# Binder design against a histidine-containing phosphotransfer protein from Eucalyptus grandis

Target sequence: MDADLVQMQKKLADYQNALFKEGILDSQYLELHELQDESNPEFVVEVVYLFLADSEKLLDDLSGDLIGAPRIKNACIEFQKFCQEKNIRGCLRYLQQMKQEFDLVKSKLKALFALEQNVVAAGGLIPKMQPIDLID

Starting minibinder sequence: SFLILFFALAVASDEEIDEIIERLRSLLKSGEITIGMIYFVLFFQGDKLSERQRRFLFSMIKEKYEEEKRRR

This is the structural model for those sequences.
């Protein structure tokens, strides 16, 4: 195994561990990996990319409605009815927190998968995850 | 719609959560919502769910993924 590949694998493993330590990833991400097997070797990557694409669209559609975009307004009438009498300002703050969290996770996961692609392109194997940082 | 169900989880009782999950399962099977939207629920509302409820959502994801993979 050449030195560049070993260094790529170390960088990947260190980044994964940092994401768990920072709370960007948690046991739910590990549960997703537990479902991946030899029959479905791209399961995690494909599910996560679907999640990222769908989440971005959902959050953009909801933000447009809350800012007053007319096309989304009807889809959120039931949401507004649900939230109207409890806390509309709370729903807006919750949405802002969701977008901030999503944008951070999106950036980190894109970086993680880029490191994975570097290892695969060099002919290496993705290091097995070490969940020890989740057990305090 | 999906967003109504998603935000209903935030205020739902345990009994209501199971009902919402079954409605999400029905929508996933009909193709009205996607695998990515189910993981969205897990990502943003997972701490409201019991271990059993989270495992059920993950099983829904796996089942749908395998169904879609079999399509040519």
């Amino acid at each position: 195994m050449d030195a560049d590949l070993v260094q790529m694998q170390k960088k990947l493993a260190d980044y994964q561990n940092a994401l768990f330590k920072e709370g960007i990833l948690d046991s739910q991400y590990l549960e997703l990996h537990e479902l991946q097997d030899e029959s479905n070797p791209e399961f995690v990557v494909e599910v996560v990319y679907l999640f990222l694409a769908d989440s971005e669209k959902l959050l953009d559609d909801l933000s447009g409605d809350l800012i007053g975009a007319p096309r989304i307004k009807n889809a959120c009438i039931e949401f507004q009815k649900f939230c109207q009498e409890k806390n509309i300002r709370g729903c807006l703050r919750y949405l802002q927190q969701m977008k901030q969290e999503f944008d951070l996770v999106k950036s980190k996961l894109k970086a993680l998968f880029a490191l994975e692609q570097n290892v695969v392109a060099a002919g290496g194997l993705i290091p097995k995850m070490q969940p020890i940082d989740l057990i305090d | 719609s999906f967003l109504i169900l998603f935000f209903a989880l935030a205020v739902a009782s345990d009994e209501e959560i199971d009902e919402i999950i079954e409605r999400l399962r029905s929508l996933l099977k009909s193709g009205e919502i996607t695998i990515g939207m189910i993981y969205f629920v897990l990502f943003f509302q997972g701490d409201k769910l019991s271990e059993r409820q989270r495992r059920f959502l993950f099983s829904m994801i796996k089942e749908k993924y395998e169904e879609e993979k079999r399509r040519r």

All structures and binding effects described here were inferred by computation rather than observed.

## Step 1: Positions 4 and 66

Changing the binder's isoleucine 4 to alanine and glutamate 66 to valine improved the modelled interface. In helix 1, Ile4 had packed against target Glu78, whereas alanine only grazed target Ala75. In helix 4, Val66 gave up a hydrogen bond to target Asn40. These reduced contacts did not explain the gain. Both substitutions were carried forward.

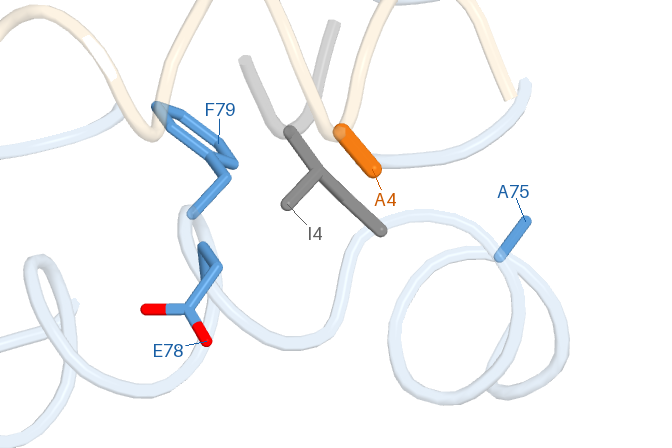
Isoleucine 4 to alanine near target Ala75, Glu78 and Phe79, with the old side chain gray, the new one orange and target residues blue. Dashes in these pictures mark polar contacts in a single prediction; the text goes by what most predictions agree on, which may be fewer bonds.

## Step 2: Positions 39, 61, 66 and 72

With tyrosine 39 to tryptophan, isoleucine 61 to valine, valine 66 to phenylalanine and arginine 72 to lysine, the modelled interface deteriorated sharply against the best design so far. Trp39, in helix 3, added target Val47 to its contacts, and Phe66 packed on target Asn40. However, the shorter Val61 in helix 4 lost target Phe43 and Val47, and binder Lys62 lost its salt bridge to target Asp37. Weaker anchoring of helix 4 may have been responsible.

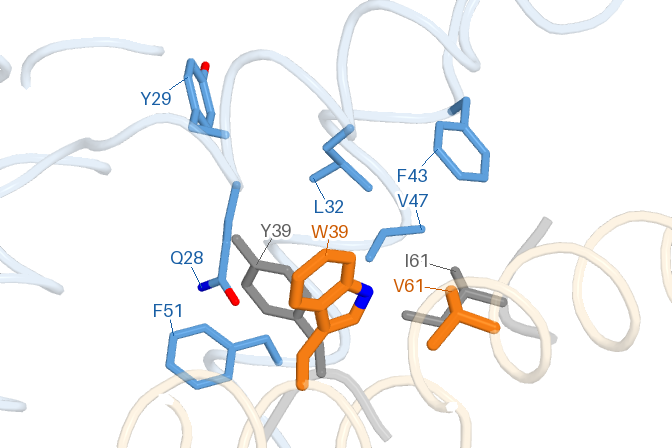
Tyrosine 39 to tryptophan and isoleucine 61 to valine near target Leu32, Phe43, Val47 and Phe51.

## Step 3: Positions 61 and 62

Substituting isoleucine 61 to asparagine and lysine 62 to arginine caused a large deterioration in the modelled interface. Arg62 preserved lysine's salt bridge to target Asp37 and hydrogen bond to the target Leu35 backbone. Polar Asn61 lost the packing on target Phe43 and Val47, making it the likelier cause.

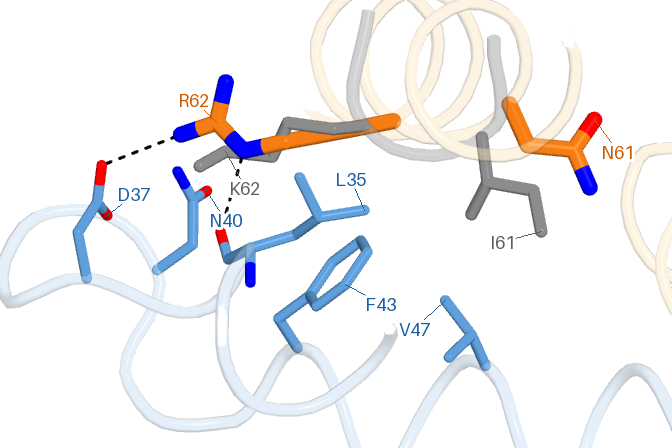
Isoleucine 61 to asparagine and lysine 62 to arginine near target Leu35, Asp37, Phe43 and Val47.

## Step 4: Positions 39 and 61

The binder next took tyrosine 39 to tryptophan and isoleucine 61 to methionine, and the modelled interface deteriorated greatly. Trp39 extended beyond target Leu32 and Phe51 to Tyr29, Val47 and Val48, but Met61 only brushed Leu32 and Val47. Hydrophobicity alone seemed insufficient at position 61, although the bulky tryptophan could also have contributed.

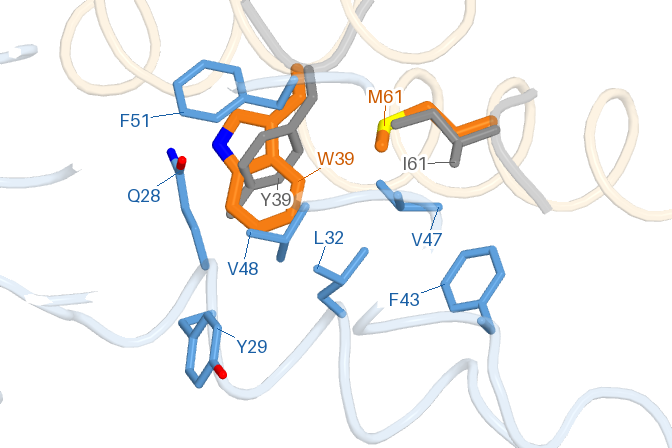
Tyrosine 39 to tryptophan and isoleucine 61 to methionine near target Tyr29, Leu32, Val47 and Phe51.

## Step 5: Positions 2, 7, 36 and 55

After phenylalanine 2 to isoleucine, phenylalanine 7 to tyrosine, glycine 36 to arginine and arginine 55 to lysine, the modelled interface deteriorated severely. No reliable binding arrangement emerged. Gly36, in helix 3, had lain beside target Leu50, Phe51 and Asp54, perhaps leaving no room for arginine. Tyr7 also brought a hydroxyl to a ring that had packed on nonpolar target Leu62 and Phe79.

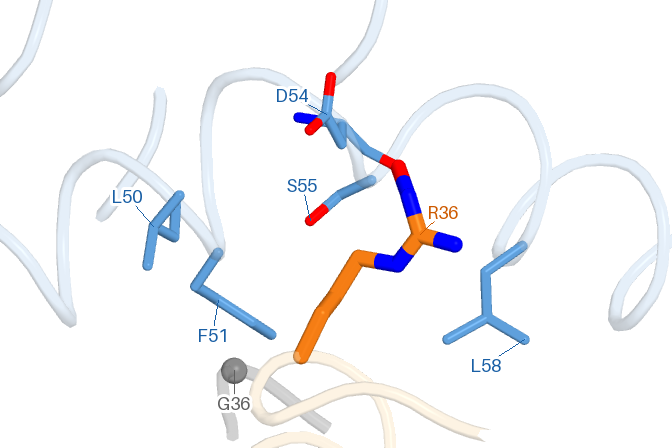
Glycine 36 to arginine near target Leu50, Phe51 and Asp54.

## Step 6: Positions 4 and 15

Changing alanine 4 to isoleucine and glutamate 15 to aspartate made the modelled interface deteriorate. The restored Ile4 packed on target Glu78 and Phe82, while position 15, in helix 2, stayed clear of the target. Together with step 1, this suggested that isoleucine suited position 4 less well than alanine, despite its extra packing.

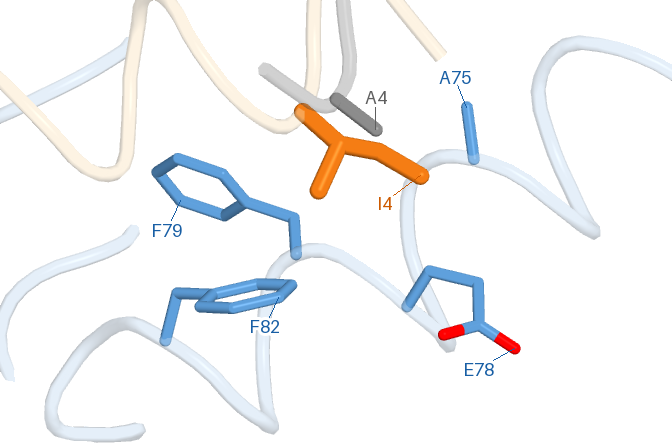
Alanine 4 to isoleucine near target Ala75, Glu78 and Phe82.

## Step 7: Positions 7, 42, 65 and 69

This step combined phenylalanine 7 to valine, leucine 42 to isoleucine, tyrosine 65 to proline and lysine 69 to alanine. The modelled interface deteriorated drastically, and the binder could not be placed with confidence. Val7 removed the ring that had met target Leu62 and Phe79. Pro65 removed packing on target Asn40 and Phe43 and a hydrogen bond to Glu46, and may have disrupted helix 4. The separate effects remained unresolved.

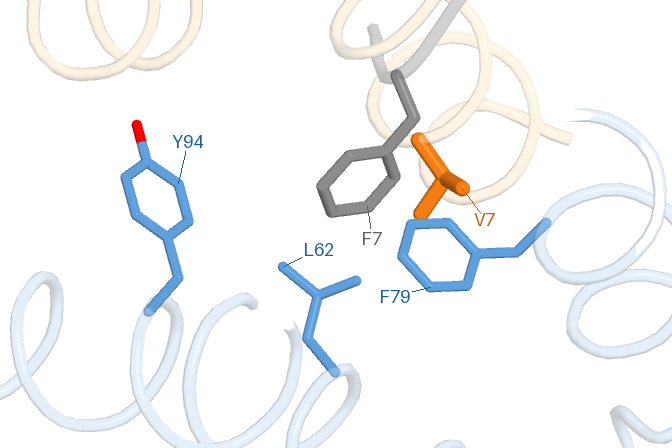
Phenylalanine 7 to valine near target Leu62, Phe79 and Tyr94.

## Step 8: Positions 3 and 11

With leucine 3 to tryptophan and valine 11 to alanine, both in helix 1, the modelled interface improved. Leu3 had packed on target Leu58, and the broad tryptophan ring also covered Leu62, Ala75 and Glu78. Ala11 shed a faint contact with target Phe82, which binder Phe7 now packed against. Greater nonpolar burial plausibly explained the gain, and both substitutions joined the best design so far.

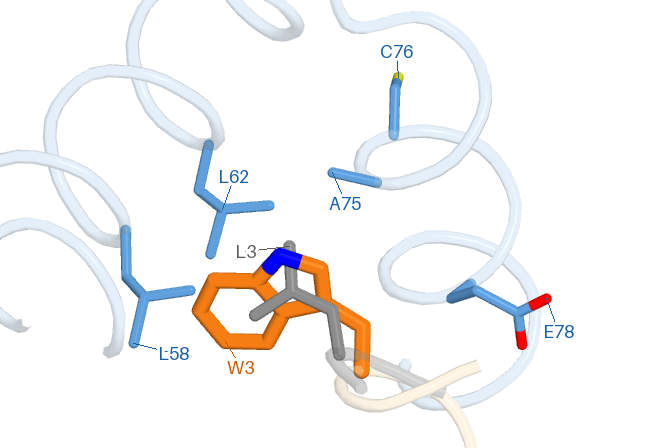
Leucine 3 to tryptophan near target Leu58, Leu62, Ala75 and Glu78.

## Step 9: Positions 10, 27, 45 and 47

Together, alanine 10 to phenylalanine, leucine 27 to aspartate, glutamine 45 to leucine and aspartate 47 to alanine left the modelled interface essentially unchanged. In helix 1, Phe10 reached target Tyr94 as well as Phe82, without evident benefit. Leu45, like glutamine, only skimmed target Tyr94, and the other positions stayed off the interface. None was kept.

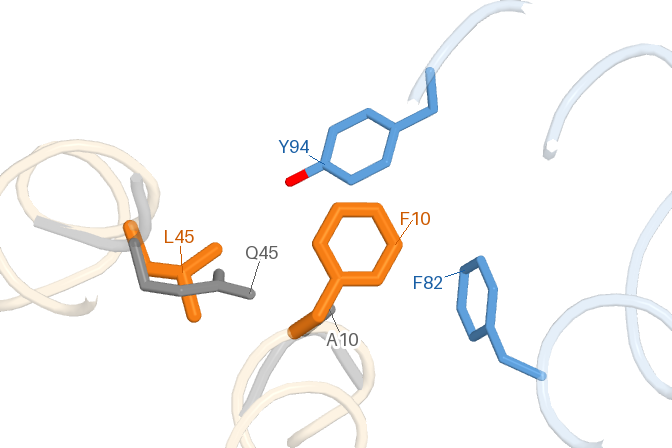
Alanine 10 to phenylalanine and glutamine 45 to leucine near target Phe82 and Tyr94.

## Step 10: Positions 6 and 32

The modelled interface held steady after phenylalanine 6 to tyrosine and glutamate 32 to arginine. Either ring at position 6, in helix 1, packed on target Met98, and loop position 32 made no lasting contact. The pair was not retained.

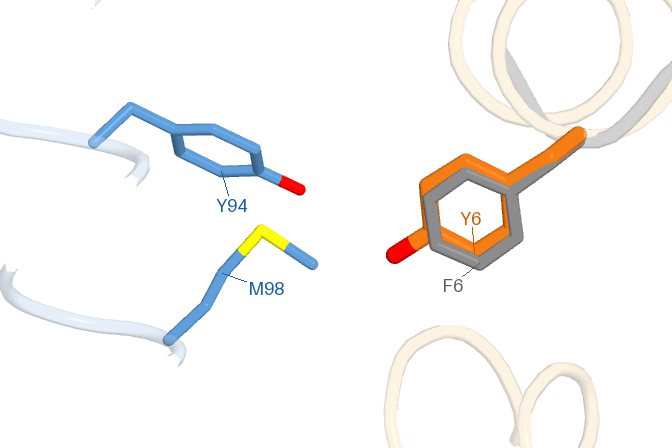
Phenylalanine 6 to tyrosine near target Tyr94 and Met98.

## Step 11: Positions 6, 8, 10 and 29

Combining phenylalanine 6 to tyrosine, alanine 8 to glutamine, alanine 10 to lysine and lysine 29 to glutamate improved the modelled interface. Tyr6 kept its packing on target Met98 and now hydrogen-bonded to target Tyr94. The long Lys10 side chain lay against target Phe82 and Tyr94, while Gln8 and Glu29 made no stable contact. Since Tyr6 had brought no gain in step 10, the benefit probably depended on the combination. All four were carried forward.

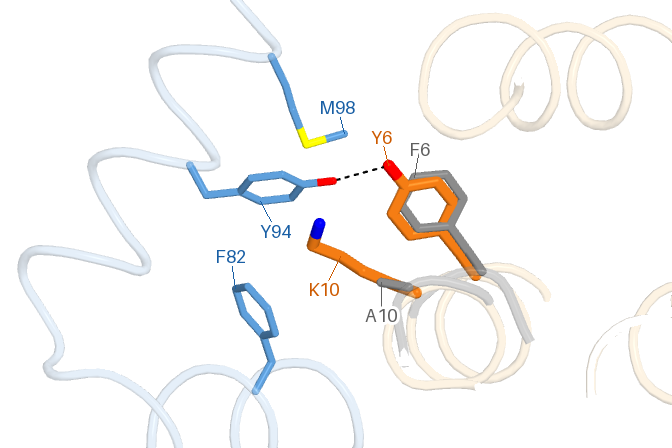
Phenylalanine 6 to tyrosine and alanine 10 to lysine near target Phe82, Tyr94 and Met98.

## Step 12: Positions 3 and 40

A large deterioration of the modelled interface followed tryptophan 3 to phenylalanine and phenylalanine 40 to methionine. Phe3 no longer reached target Met98. Met40, in helix 3, kept target Phe51, Ser55 and Leu58 but lost Leu59 and Met98. The larger aromatic side chains probably filled this hydrophobic surface more completely.

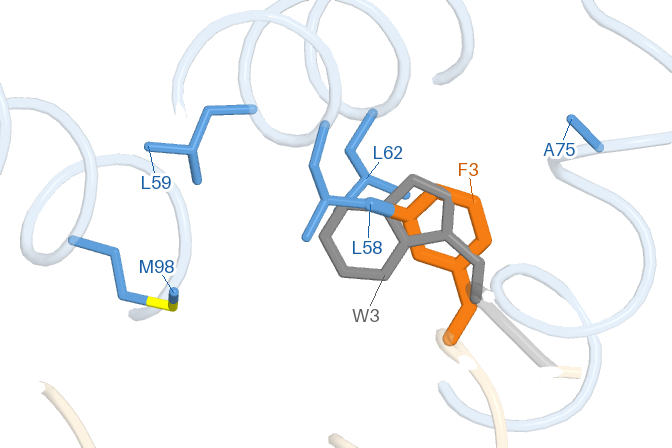
Tryptophan 3 to phenylalanine near target Leu58, Leu62, Ala75 and Met98.

## Step 13: Positions 45 and 72

Changing glutamine 45 to leucine and arginine 72 to asparagine made little difference to the modelled interface. Leu45, in helix 3, gained only a glancing contact with target Tyr94, and neither residue at terminal position 72 engaged the target. Both sites appeared peripheral, and the best design so far stood.

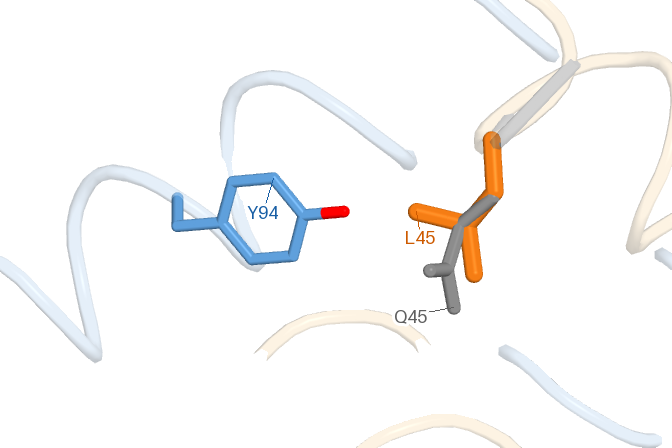
Glutamine 45 to leucine near target Tyr94.

## Step 14: Positions 4, 44, 55 and 69

With alanine 4 to asparagine, phenylalanine 44 to valine, arginine 55 to asparagine and lysine 69 to histidine, the modelled interface deteriorated. Asn4 gained a hydrogen bond to the target Ala75 backbone. However, Val44 in helix 3 lost target Met98, His69 in helix 4 lost the salt bridge to target Glu46, and binder Tyr6 lost target Tyr94 and Met98. These losses apparently outweighed the new bond.

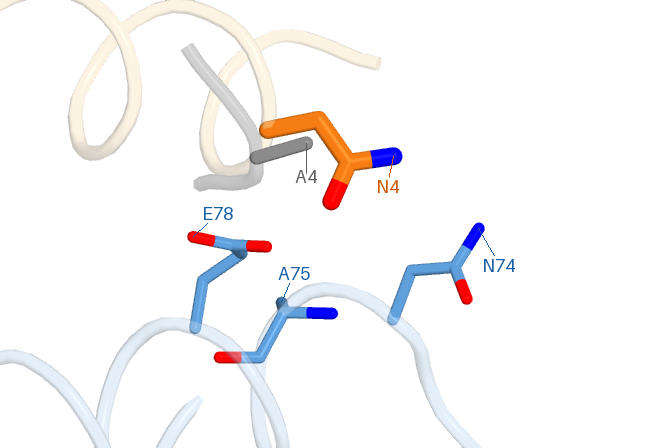
Alanine 4 to asparagine near target Asn74, Ala75 and Glu78.

## Step 15: Positions 2, 4, 39 and 62

The substitutions phenylalanine 2 to valine, alanine 4 to aspartate, tyrosine 39 to arginine and lysine 62 to serine left the modelled interface about level. Val2 still packed on target Leu58, and Asp4 made only light contacts. Arg39 kept target Phe51 and exchanged Leu32 for a hydrogen bond to Gln28, perhaps offsetting the salt bridge to target Asp37 that Ser62 lacked. The set was not adopted.

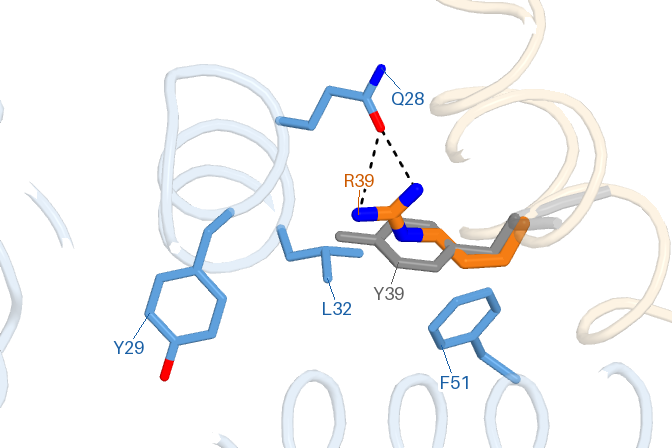
Tyrosine 39 to arginine near target Gln28, Leu32 and Phe51.

## Step 16: Positions 36 and 72

The modelled interface deteriorated after glycine 36 to valine and arginine 72 to lysine. Val36 packed on target Leu50, Phe51 and Asp54, but binder Thr34 lost its hydrogen bond to Asp54, and binder Ile35 lost target Val47 and Leu50. With position 72 out of contact, the likeliest explanation was that valine pushed its neighbours off the target.

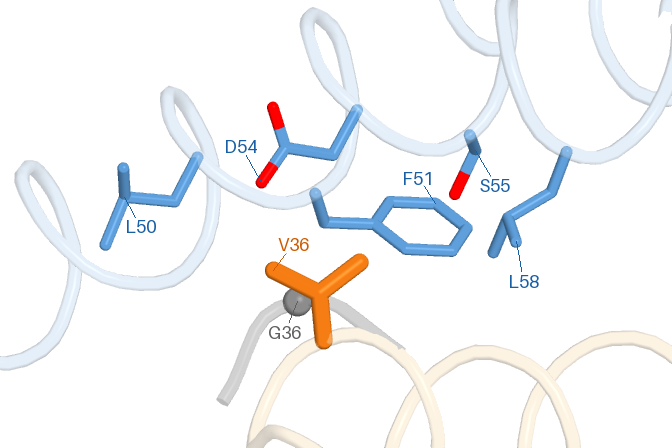
Glycine 36 to valine near target Leu50, Phe51 and Asp54.

## Step 17: Positions 6 and 36

Changing tyrosine 6 to methionine and glycine 36 to leucine made the modelled interface deteriorate steeply, leaving no dependable model of the complex. Met6 lacked the hydroxyl that had bonded to target Tyr94. Leu36, like arginine and valine before it, probably crowded the close approach to target Leu50, Phe51 and Asp54.

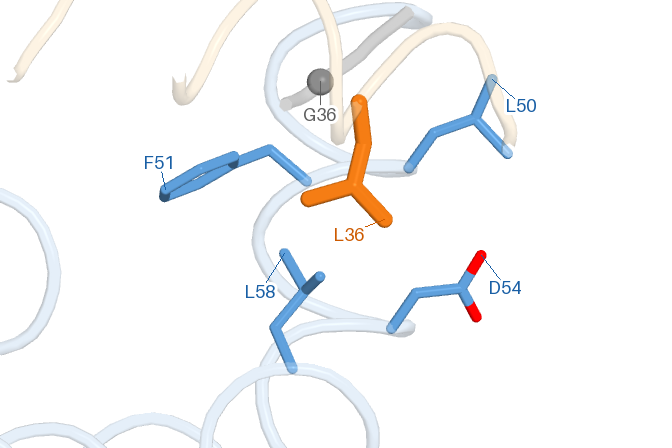
Glycine 36 to leucine near target Leu50, Phe51 and Asp54.

## The final design and what the target favors

The best design overall came from step 11 and carried the substitutions of steps 1, 8 and 11. Its interface was confidently predicted and greatly improved over the start.

Final sequence: SFWALYFQLKAASDEEIDEIIERLRSLLESGEITIGMIYFVLFFQGDKLSERQRRFLFSMIKEKYVEEKRRR

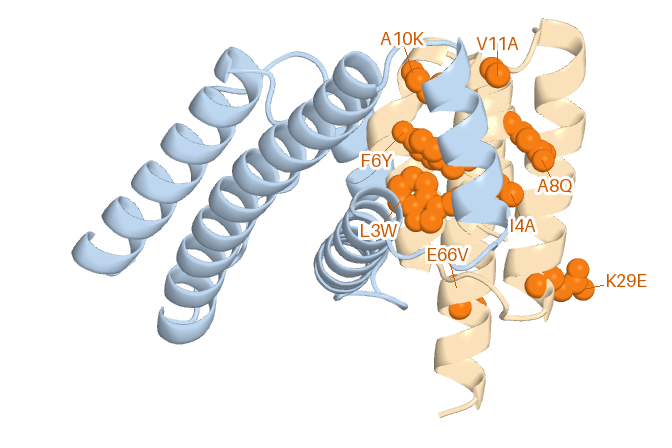
The final complex, with the target pale blue, the binder pale orange and side chains that differ from the start as orange spheres.

The predictions favored large aromatics at binder positions 3, 7, 40 and 44, covering target Leu58, Leu59, Leu62, Phe79, Phe82 and Met98. Alongside them, they favored Tyr6 combined with Lys10 at target Tyr94, and alanine over isoleucine at position 4. Binder Phe43 and Phe58 supplied further packing, on target Phe51 and Leu32 respectively, but were never varied.

In helix 4, the models favored branched, hydrophobic Ile61 against target Phe43 and Val47. Binder Tyr65 and Lys69 complemented target Glu46, while the salt bridge from binder Lys62 to target Asp37 appeared dispensable in one combination.

The predictions argued against adding a side chain at binder Gly36, replacing Ile61, shrinking the central aromatics and, less clearly, placing tryptophan at position 39. Since every step combined substitutions, these preferences remained inferences. Added contacts often failed to help when established ones were lost.